How do you grip a surface that offers mostly greasy side chains and bare backbone? That was the problem posed by this site on a thioredoxin from the bacterial candidate phyla, where helical leucine, methionine, phenylalanine and proline residues lie beside several loops.

The target sequence: MILLTDENFKEEIQNSQKPMLVDFWSAHCLPCFMLFPVLEKLSEEYKDRALFAKLNIDESPNTARDYEIDRIPLVLLFKEGKLAGGFVGFQPEETVKEWLEKNLAQ

The starting binder, a nanobody: QVKLEESGGGLVQAGGSLRLSCAASGRTSSILGMGWFRQTPGKERELVAAINVATGDTHYADSVKGRFTISRDNAKSTVYLQMNSLKPEDTAVYYCAALLGPLLEEYWGPGTQVTVSS

The structures and outcomes here were all computed, and none was verified by experiment. Nanobody residues are numbered sequentially, without an antibody scheme. Each mutant was built on and compared with the reference, meaning the best design up to that point.

## Serine at 99

The first mutation put serine in place of Leu99, a CDR3 residue that rested against the target's Pro31 and Met34. This likely made the nanobody a tighter binder, and the mutant became the reference.

Ser99 touched target Leu30 instead. Binder Pro102 gained contact with target Gly89 and a backbone hydrogen bond to Phe90, although binder Leu47 lost its bond to target Ala27. The smaller side chain may have let CDR3 settle closer.

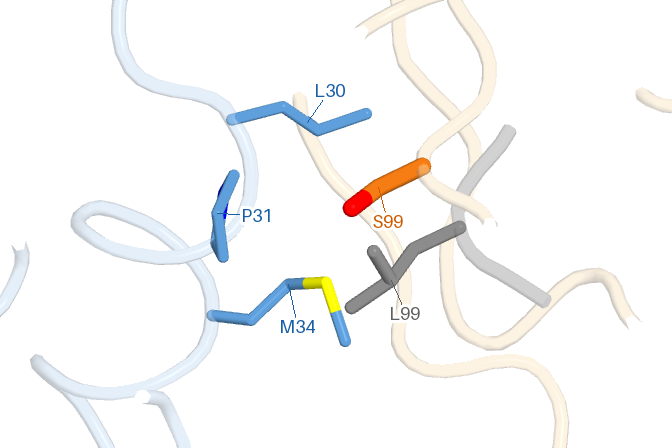
Serine in place of Leu99, with the old side chain gray, the new one orange, and target Leu30, Pro31 and Met34 blue. Dashes in these pictures mark polar contacts in a single prediction; the discussion ignores those that don't recur across predictions.

## Glutamine at 103

Next came glutamine in place of Leu103, which lay in CDR3 against target Arg71, Val88 and Gly89. Binding would probably be compromised, so leucine stayed. Glutamine reached the first two but lost Gly89, suggesting that a polar amide fitted this patch less well than a hydrocarbon.

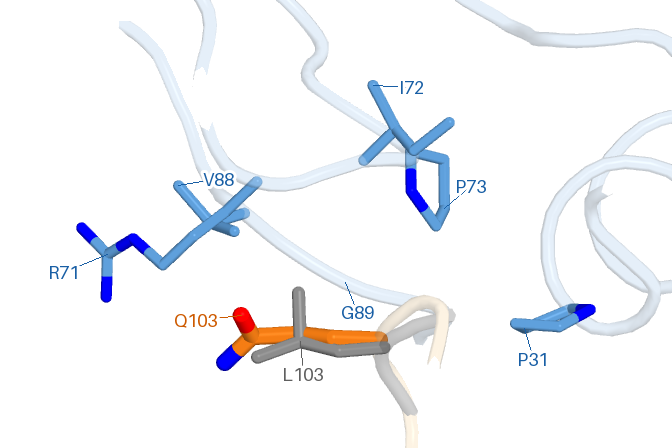
Glutamine in place of Leu103, with target Arg71, Val88 and Gly89.

## Asparagine at 99

This mutant carried asparagine in place of Ser99, whose partner was target Leu30. It was predicted to bind more weakly than the reference and was dropped. Asparagine added contact with target Pro31, but perhaps crowded a polar group against nonpolar side chains.

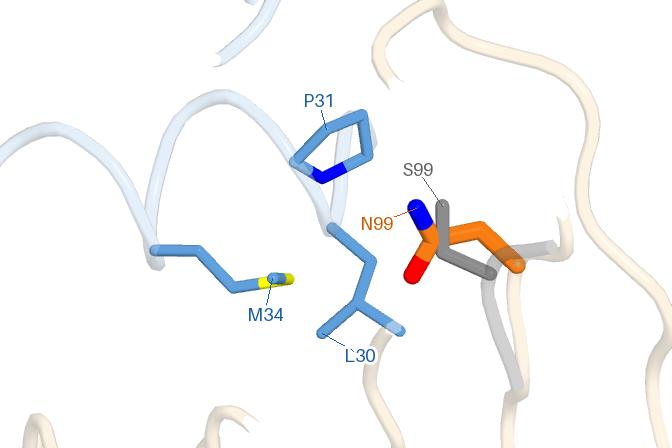
Asparagine in place of Ser99, with target Leu30, Pro31 and Met34.

## Positions 57, 98 and 102

Three mutations came together: asparagine in place of Asp57 in CDR2, and in CDR3, tyrosine in place of Ala98 and lysine in place of Pro102. Asp57 had grazed target Pro37 and Ala98 target Leu30, while Pro102 held target Gly89 and Phe90. The set weakened predicted binding and was discarded.

Lysine kept proline's contacts and added a hydrogen bond to target Gln91. However, Asn57 had no lasting partner, Tyr98 gained nothing, and binder Glu106 let go of target Leu30. No single mutation could be blamed.

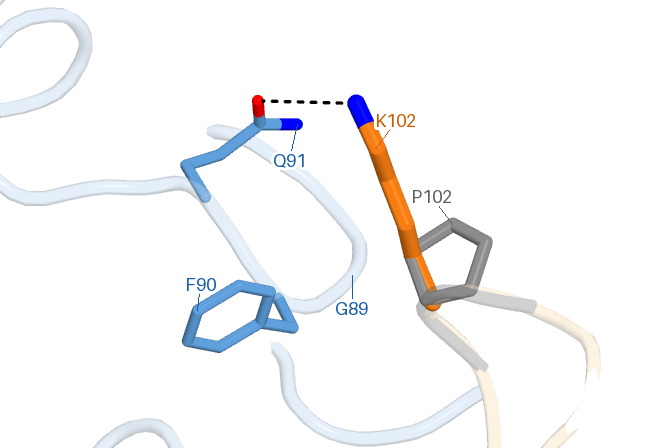
Lysine in place of Pro102, with target Gly89, Phe90 and Gln91.

## Positions 57, 99 and 104

This mutant combined phenylalanine in place of Asp57, tyrosine in place of Ser99 and valine in place of Leu104. Asp57 had brushed target Pro37, Ser99 met target Leu30, and CDR3's Leu104 touched target Cys29 and Ile72, pairing backbones with the latter. The result was a large predicted loss, and the reference stood.

Phe57 stayed peripheral, and Tyr99 spread across target Leu30, Pro31, Met34 and Phe90. Val104 lost its hold, backbone bond included. CDR3 may have been displaced, though by which mutation was unclear.

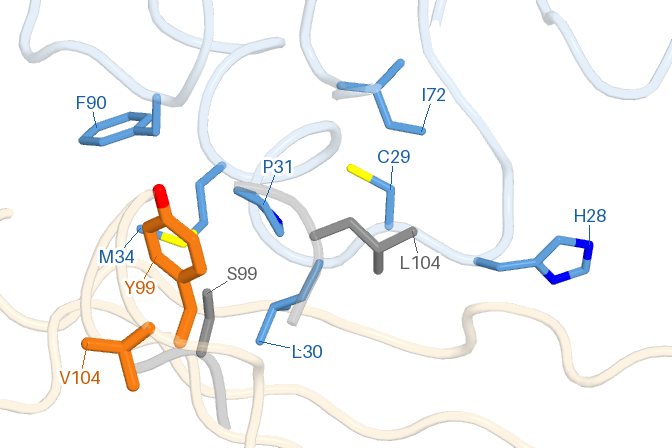
Tyrosine in place of Ser99 and valine in place of Leu104, with target Cys29, Leu30, Pro31, Met34, Ile72 and Phe90.

## Valine at 99

Valine went in place of Ser99, beside target Leu30. It likely made a much looser binder and was not kept. Valine also reached target Pro31 and Met34, but binder Pro102 lost target Gly89 and Phe90, including the backbone bond. As with the original leucine, local bulk seemed to prop the loop away.

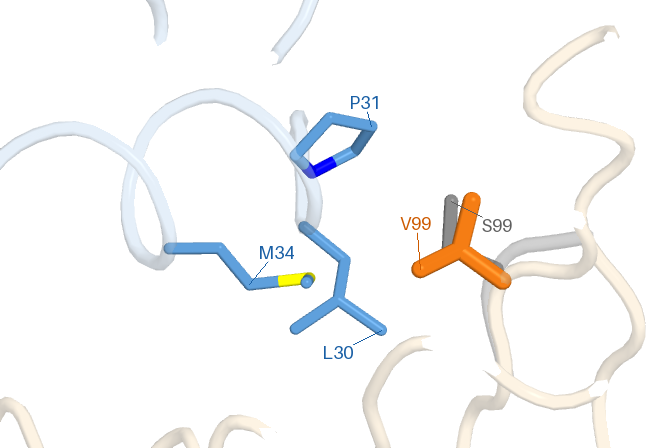
Valine in place of Ser99, with target Leu30, Pro31 and Met34.

## Proline at 106

CDR3's Glu106 leaned on target Leu30 and hydrogen-bonded to its backbone. With proline in place of Glu106, binding would probably suffer, so glutamate remained. Proline only skimmed target His28. Its side chain cannot form hydrogen bonds, which may account for the loss.

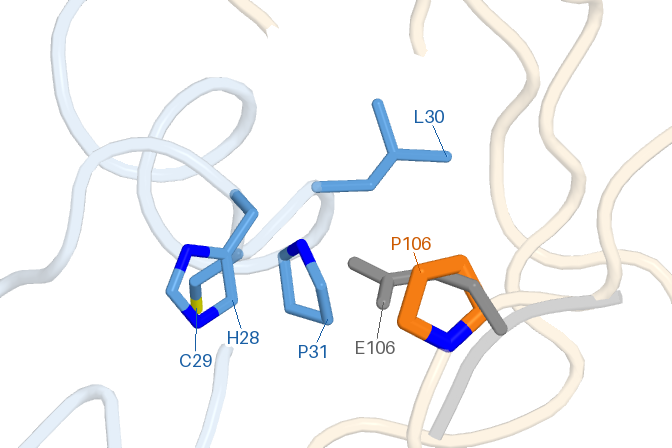
Proline in place of Glu106, with target His28 and Leu30.

## Serine at 104

Serine was tried in place of Leu104, which touched target Cys29 and shared a backbone hydrogen bond with Ile72. The mutant was expected to bind more strongly and became the reference.

Serine preserved these interactions, while binder Leu103 lost target Gly89. The contacts did not explain the gain, though they suggested that leucine's bulk was unnecessary.

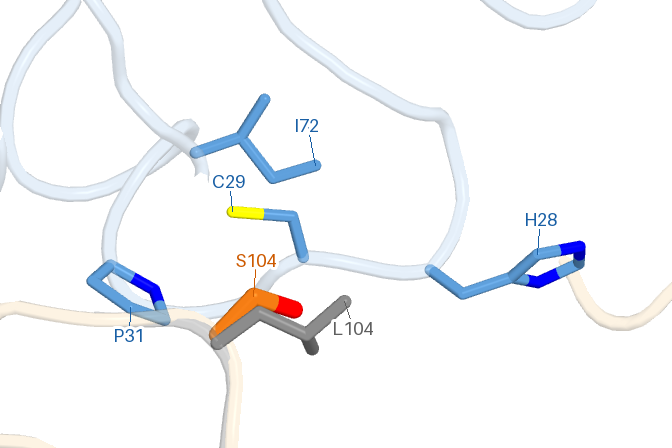
Serine in place of Leu104, with target Cys29 and Ile72.

## Phenylalanine at 104

The same spot beside target Cys29 and Ile72 then received phenylalanine in place of Ser104. This weakened modelled binding, and serine stayed. Phenylalanine retained the backbone bond and added target His28, so lost contacts were not the cause. A large side chain may simply have been awkward here.

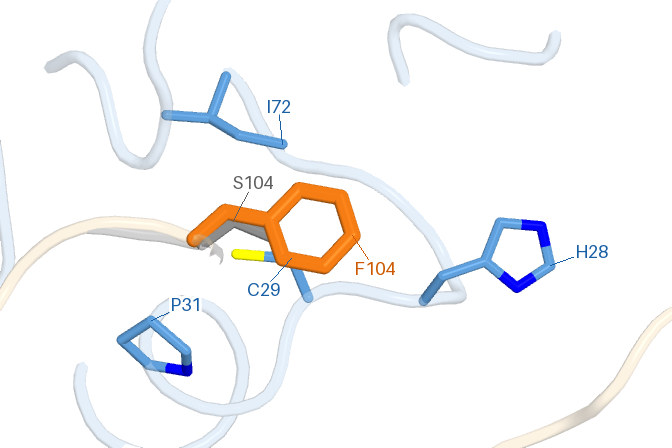
Phenylalanine in place of Ser104, with target His28, Cys29 and Ile72.

## Glutamine at 106

Binder Glu106 now touched target Cys29 and Leu30, still bonding to the Leu30 backbone. Glutamine in place of Glu106 was computed to be roughly binding-neutral, leaving the reference unchanged. The amide bonded to the backbone of target His28 instead, apparently an even trade.

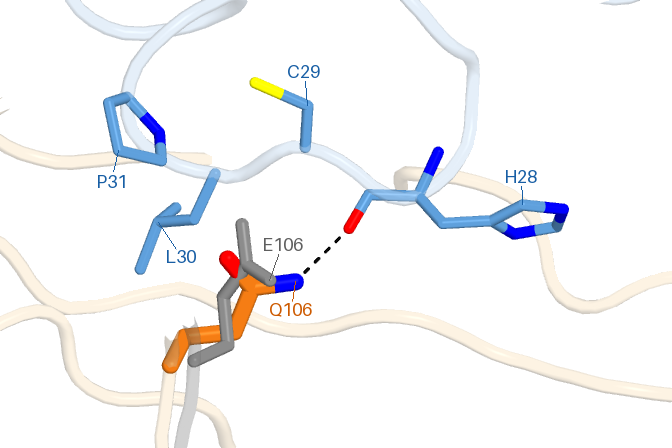
Glutamine in place of Glu106, with target His28, Cys29 and Leu30.

## Positions 57, 58 and 106

Threonine in place of Asp57 and serine in place of Thr58, both in CDR2, accompanied glutamine in place of Glu106. Asp57 had no stable partner, Thr58 grazed target Pro37, and Glu106 held target Cys29 and Leu30. Together they likely made a tighter binder, and all three entered the reference.

Thr57 settled against target Pro37, Ser58 stayed marginal, and Gln106 again bonded to target His28. Since glutamine alone had been neutral, the CDR2 pair probably contributed, perhaps because threonine's methyl group suits a proline ring better than a carboxylate does.

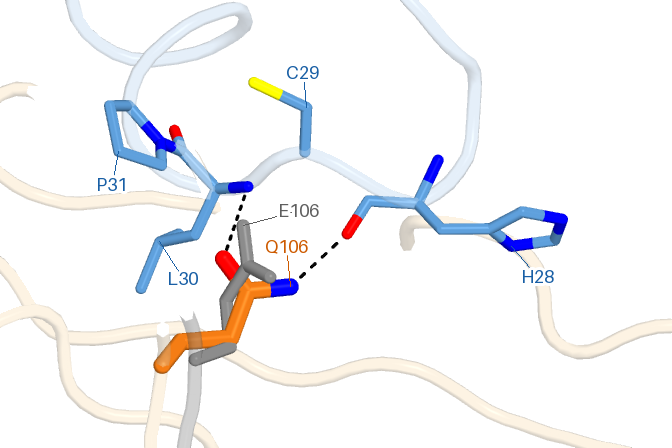
Glutamine in place of Glu106 in the triple mutant, with target His28, Cys29 and Leu30.

## Positions 52 and 53

CDR2 next received tyrosine in place of Asn52, which touched target Met34, and tryptophan in place of Val53, which made no consistent contact. Binding would probably be improved, and both were carried forward.

Tyr52 lay against target Phe90 and Pro92, natural partners for an aromatic ring, while Trp53 found no steady partner. Binder Ala50 also gained target Phe33, and binder Gln106 reached target Leu30. The two mutations were not tested separately, so the credit belonged to the pair.

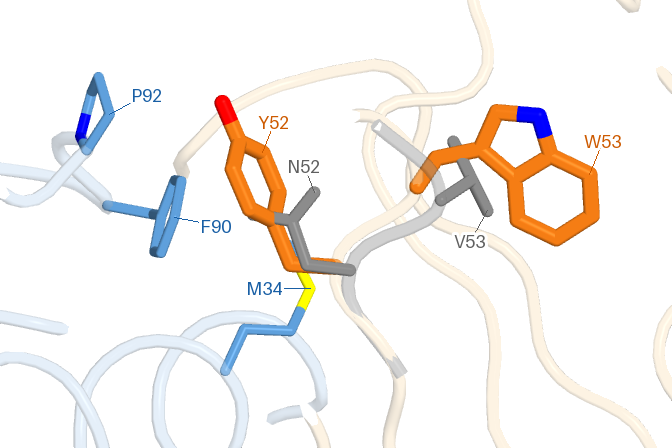
Tyrosine in place of Asn52 and tryptophan in place of Val53, with target Met34, Phe90 and Pro92.

## Positions 58, 97 and 99

This mutant had glutamate in place of Ser58, methionine in place of CDR3's Ala97 and aspartate in place of Ser99. The old residues only brushed the target: Ser58 at Pro37, Ala97 at Leu30, and Ser99 at Leu30 and Pro31. Far weaker binding was predicted, and the set was dropped.

The mutant could not be placed reliably on the target, leaving no contacts to interpret. Added charge and bulk near a nonpolar surface were plausible causes.

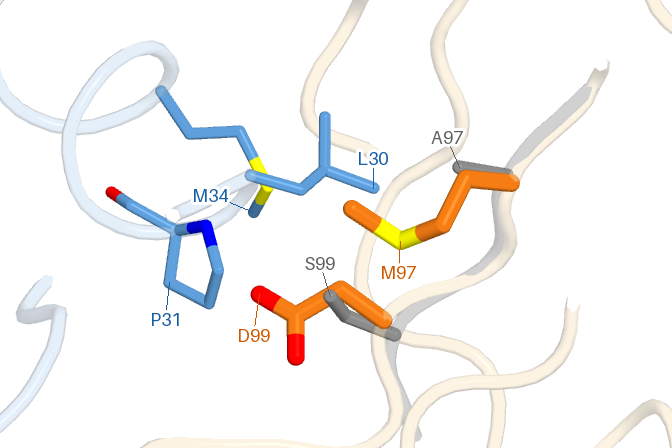
Aspartate in place of Ser99 and methionine in place of Ala97, overlaid on the reference's pose, with target Leu30, Pro31 and Met34.

## Asparagine at 35

Asparagine went in place of Gly35, a CDR1 residue just within reach of target Leu30. It sharply weakened predicted binding, so glycine stayed. No trustworthy bound arrangement emerged. Possibly the target's leucine needed the space that glycine left open.

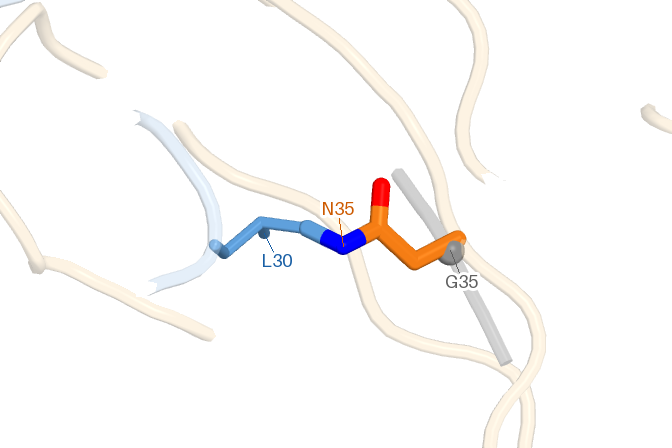
Asparagine in place of Gly35, with target Leu30.

## Tyrosine at 106

By now binder Gln106 touched target Leu30 and hydrogen-bonded to the backbone of both that residue and His28. Tyrosine in place of Gln106 was a large loss for computed binding and was rejected.

Tyrosine kept both bonds and added target Pro31. Elsewhere, binder Leu47 and Ala50 gained contacts, but Phe37, Tyr52 and Leu103 lost target Phe33, Pro92 and Val88, respectively. Accommodating the ring may have shifted the whole nanobody.

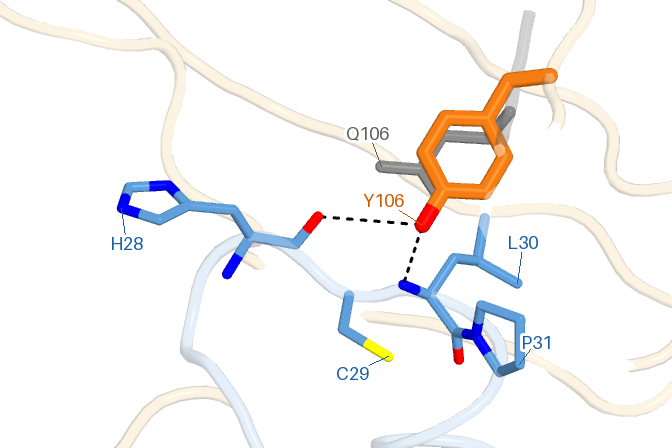
Tyrosine in place of Gln106, with target His28, Leu30 and Pro31.

## Valine at 59

CDR2's His59 nestled against target Phe33, Phe36 and Pro37. Valine in place of His59 likely made a looser binder, and histidine was retained. Valine missed target Phe36, and binder Ala50 and Leu103 each lost a partner too. A flat ring probably spanned this aromatic patch better than a short, branched chain.

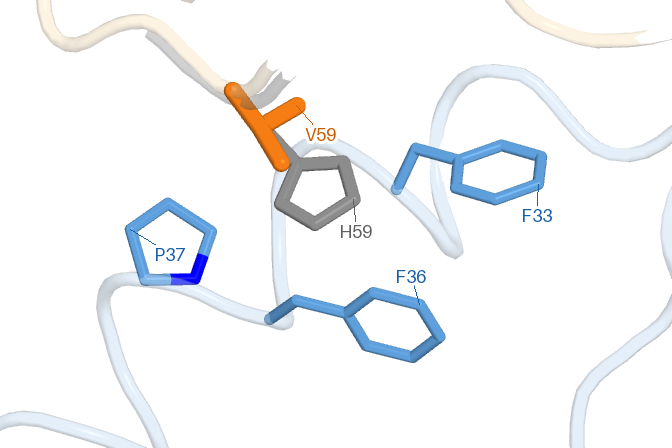
Valine in place of His59, with target Phe33, Phe36 and Pro37.

## Aspartate at 99

Here the only mutation was aspartate in place of Ser99, which lightly touched target Leu30 and Pro31. Binding would probably be compromised, so serine stayed.

Aspartate pressed on both residues, while binder Pro102 lost its hold on target Gly89 and Phe90. Uncharged valine had done the same to Pro102, so size probably mattered, whatever the charge added.

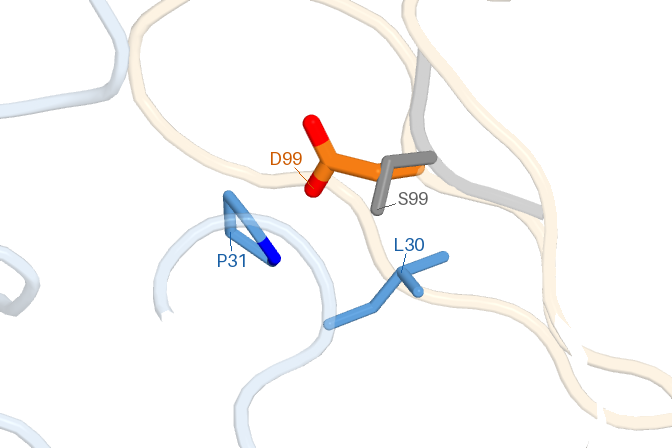
Aspartate in place of Ser99, with target Leu30 and Pro31.

## What this target wants

The best design was the mutant that introduced Tyr52 and Trp53, which also carried Thr57, Ser58, Ser99, Ser104 and Gln106. It was predicted to bind far better than the starting nanobody, with a confidently modelled interface.

Its sequence: QVKLEESGGGLVQAGGSLRLSCAASGRTSSILGMGWFRQTPGKERELVAAIYWATGTSHYADSVKGRFTISRDNAKSTVYLQMNSLKPEDTAVYYCAASLGPLSEQYWGPGTQVTVSS

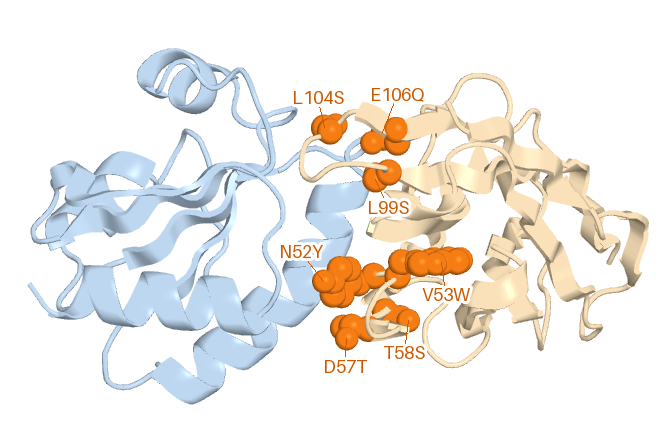
The final complex, with the target pale blue, the binder pale orange, and side chains that differ from the start as orange spheres.

The predictions favored a CDR3 that hydrogen-bonded to the target's backbone: Pro102 to target Phe90, Ser104 to target Ile72, and Gln106 to target His28 and Leu30. Glutamate served about as well at 106 when compared directly.

Around those bonds, they favored rings and nonpolar contact, with Leu103 on target Arg71 and Val88, and His59 across target Phe33, Phe36 and Pro37. Tyr52 on target Phe90 and Pro92, and Thr57 on target Pro37, both arrived in favorable combinations. The binder's framework helped too, with Phe37 and Leu47 covering target Phe33.

Elsewhere they favored small residues: glycine at binder position 35 and serine at 99 and 104. The things to avoid were larger side chains at those positions, and proline or tyrosine at 106. Near the target's Leu30 and Pro31, extra local contact repeatedly came with weaker predicted binding, often alongside losses across the rest of the interface.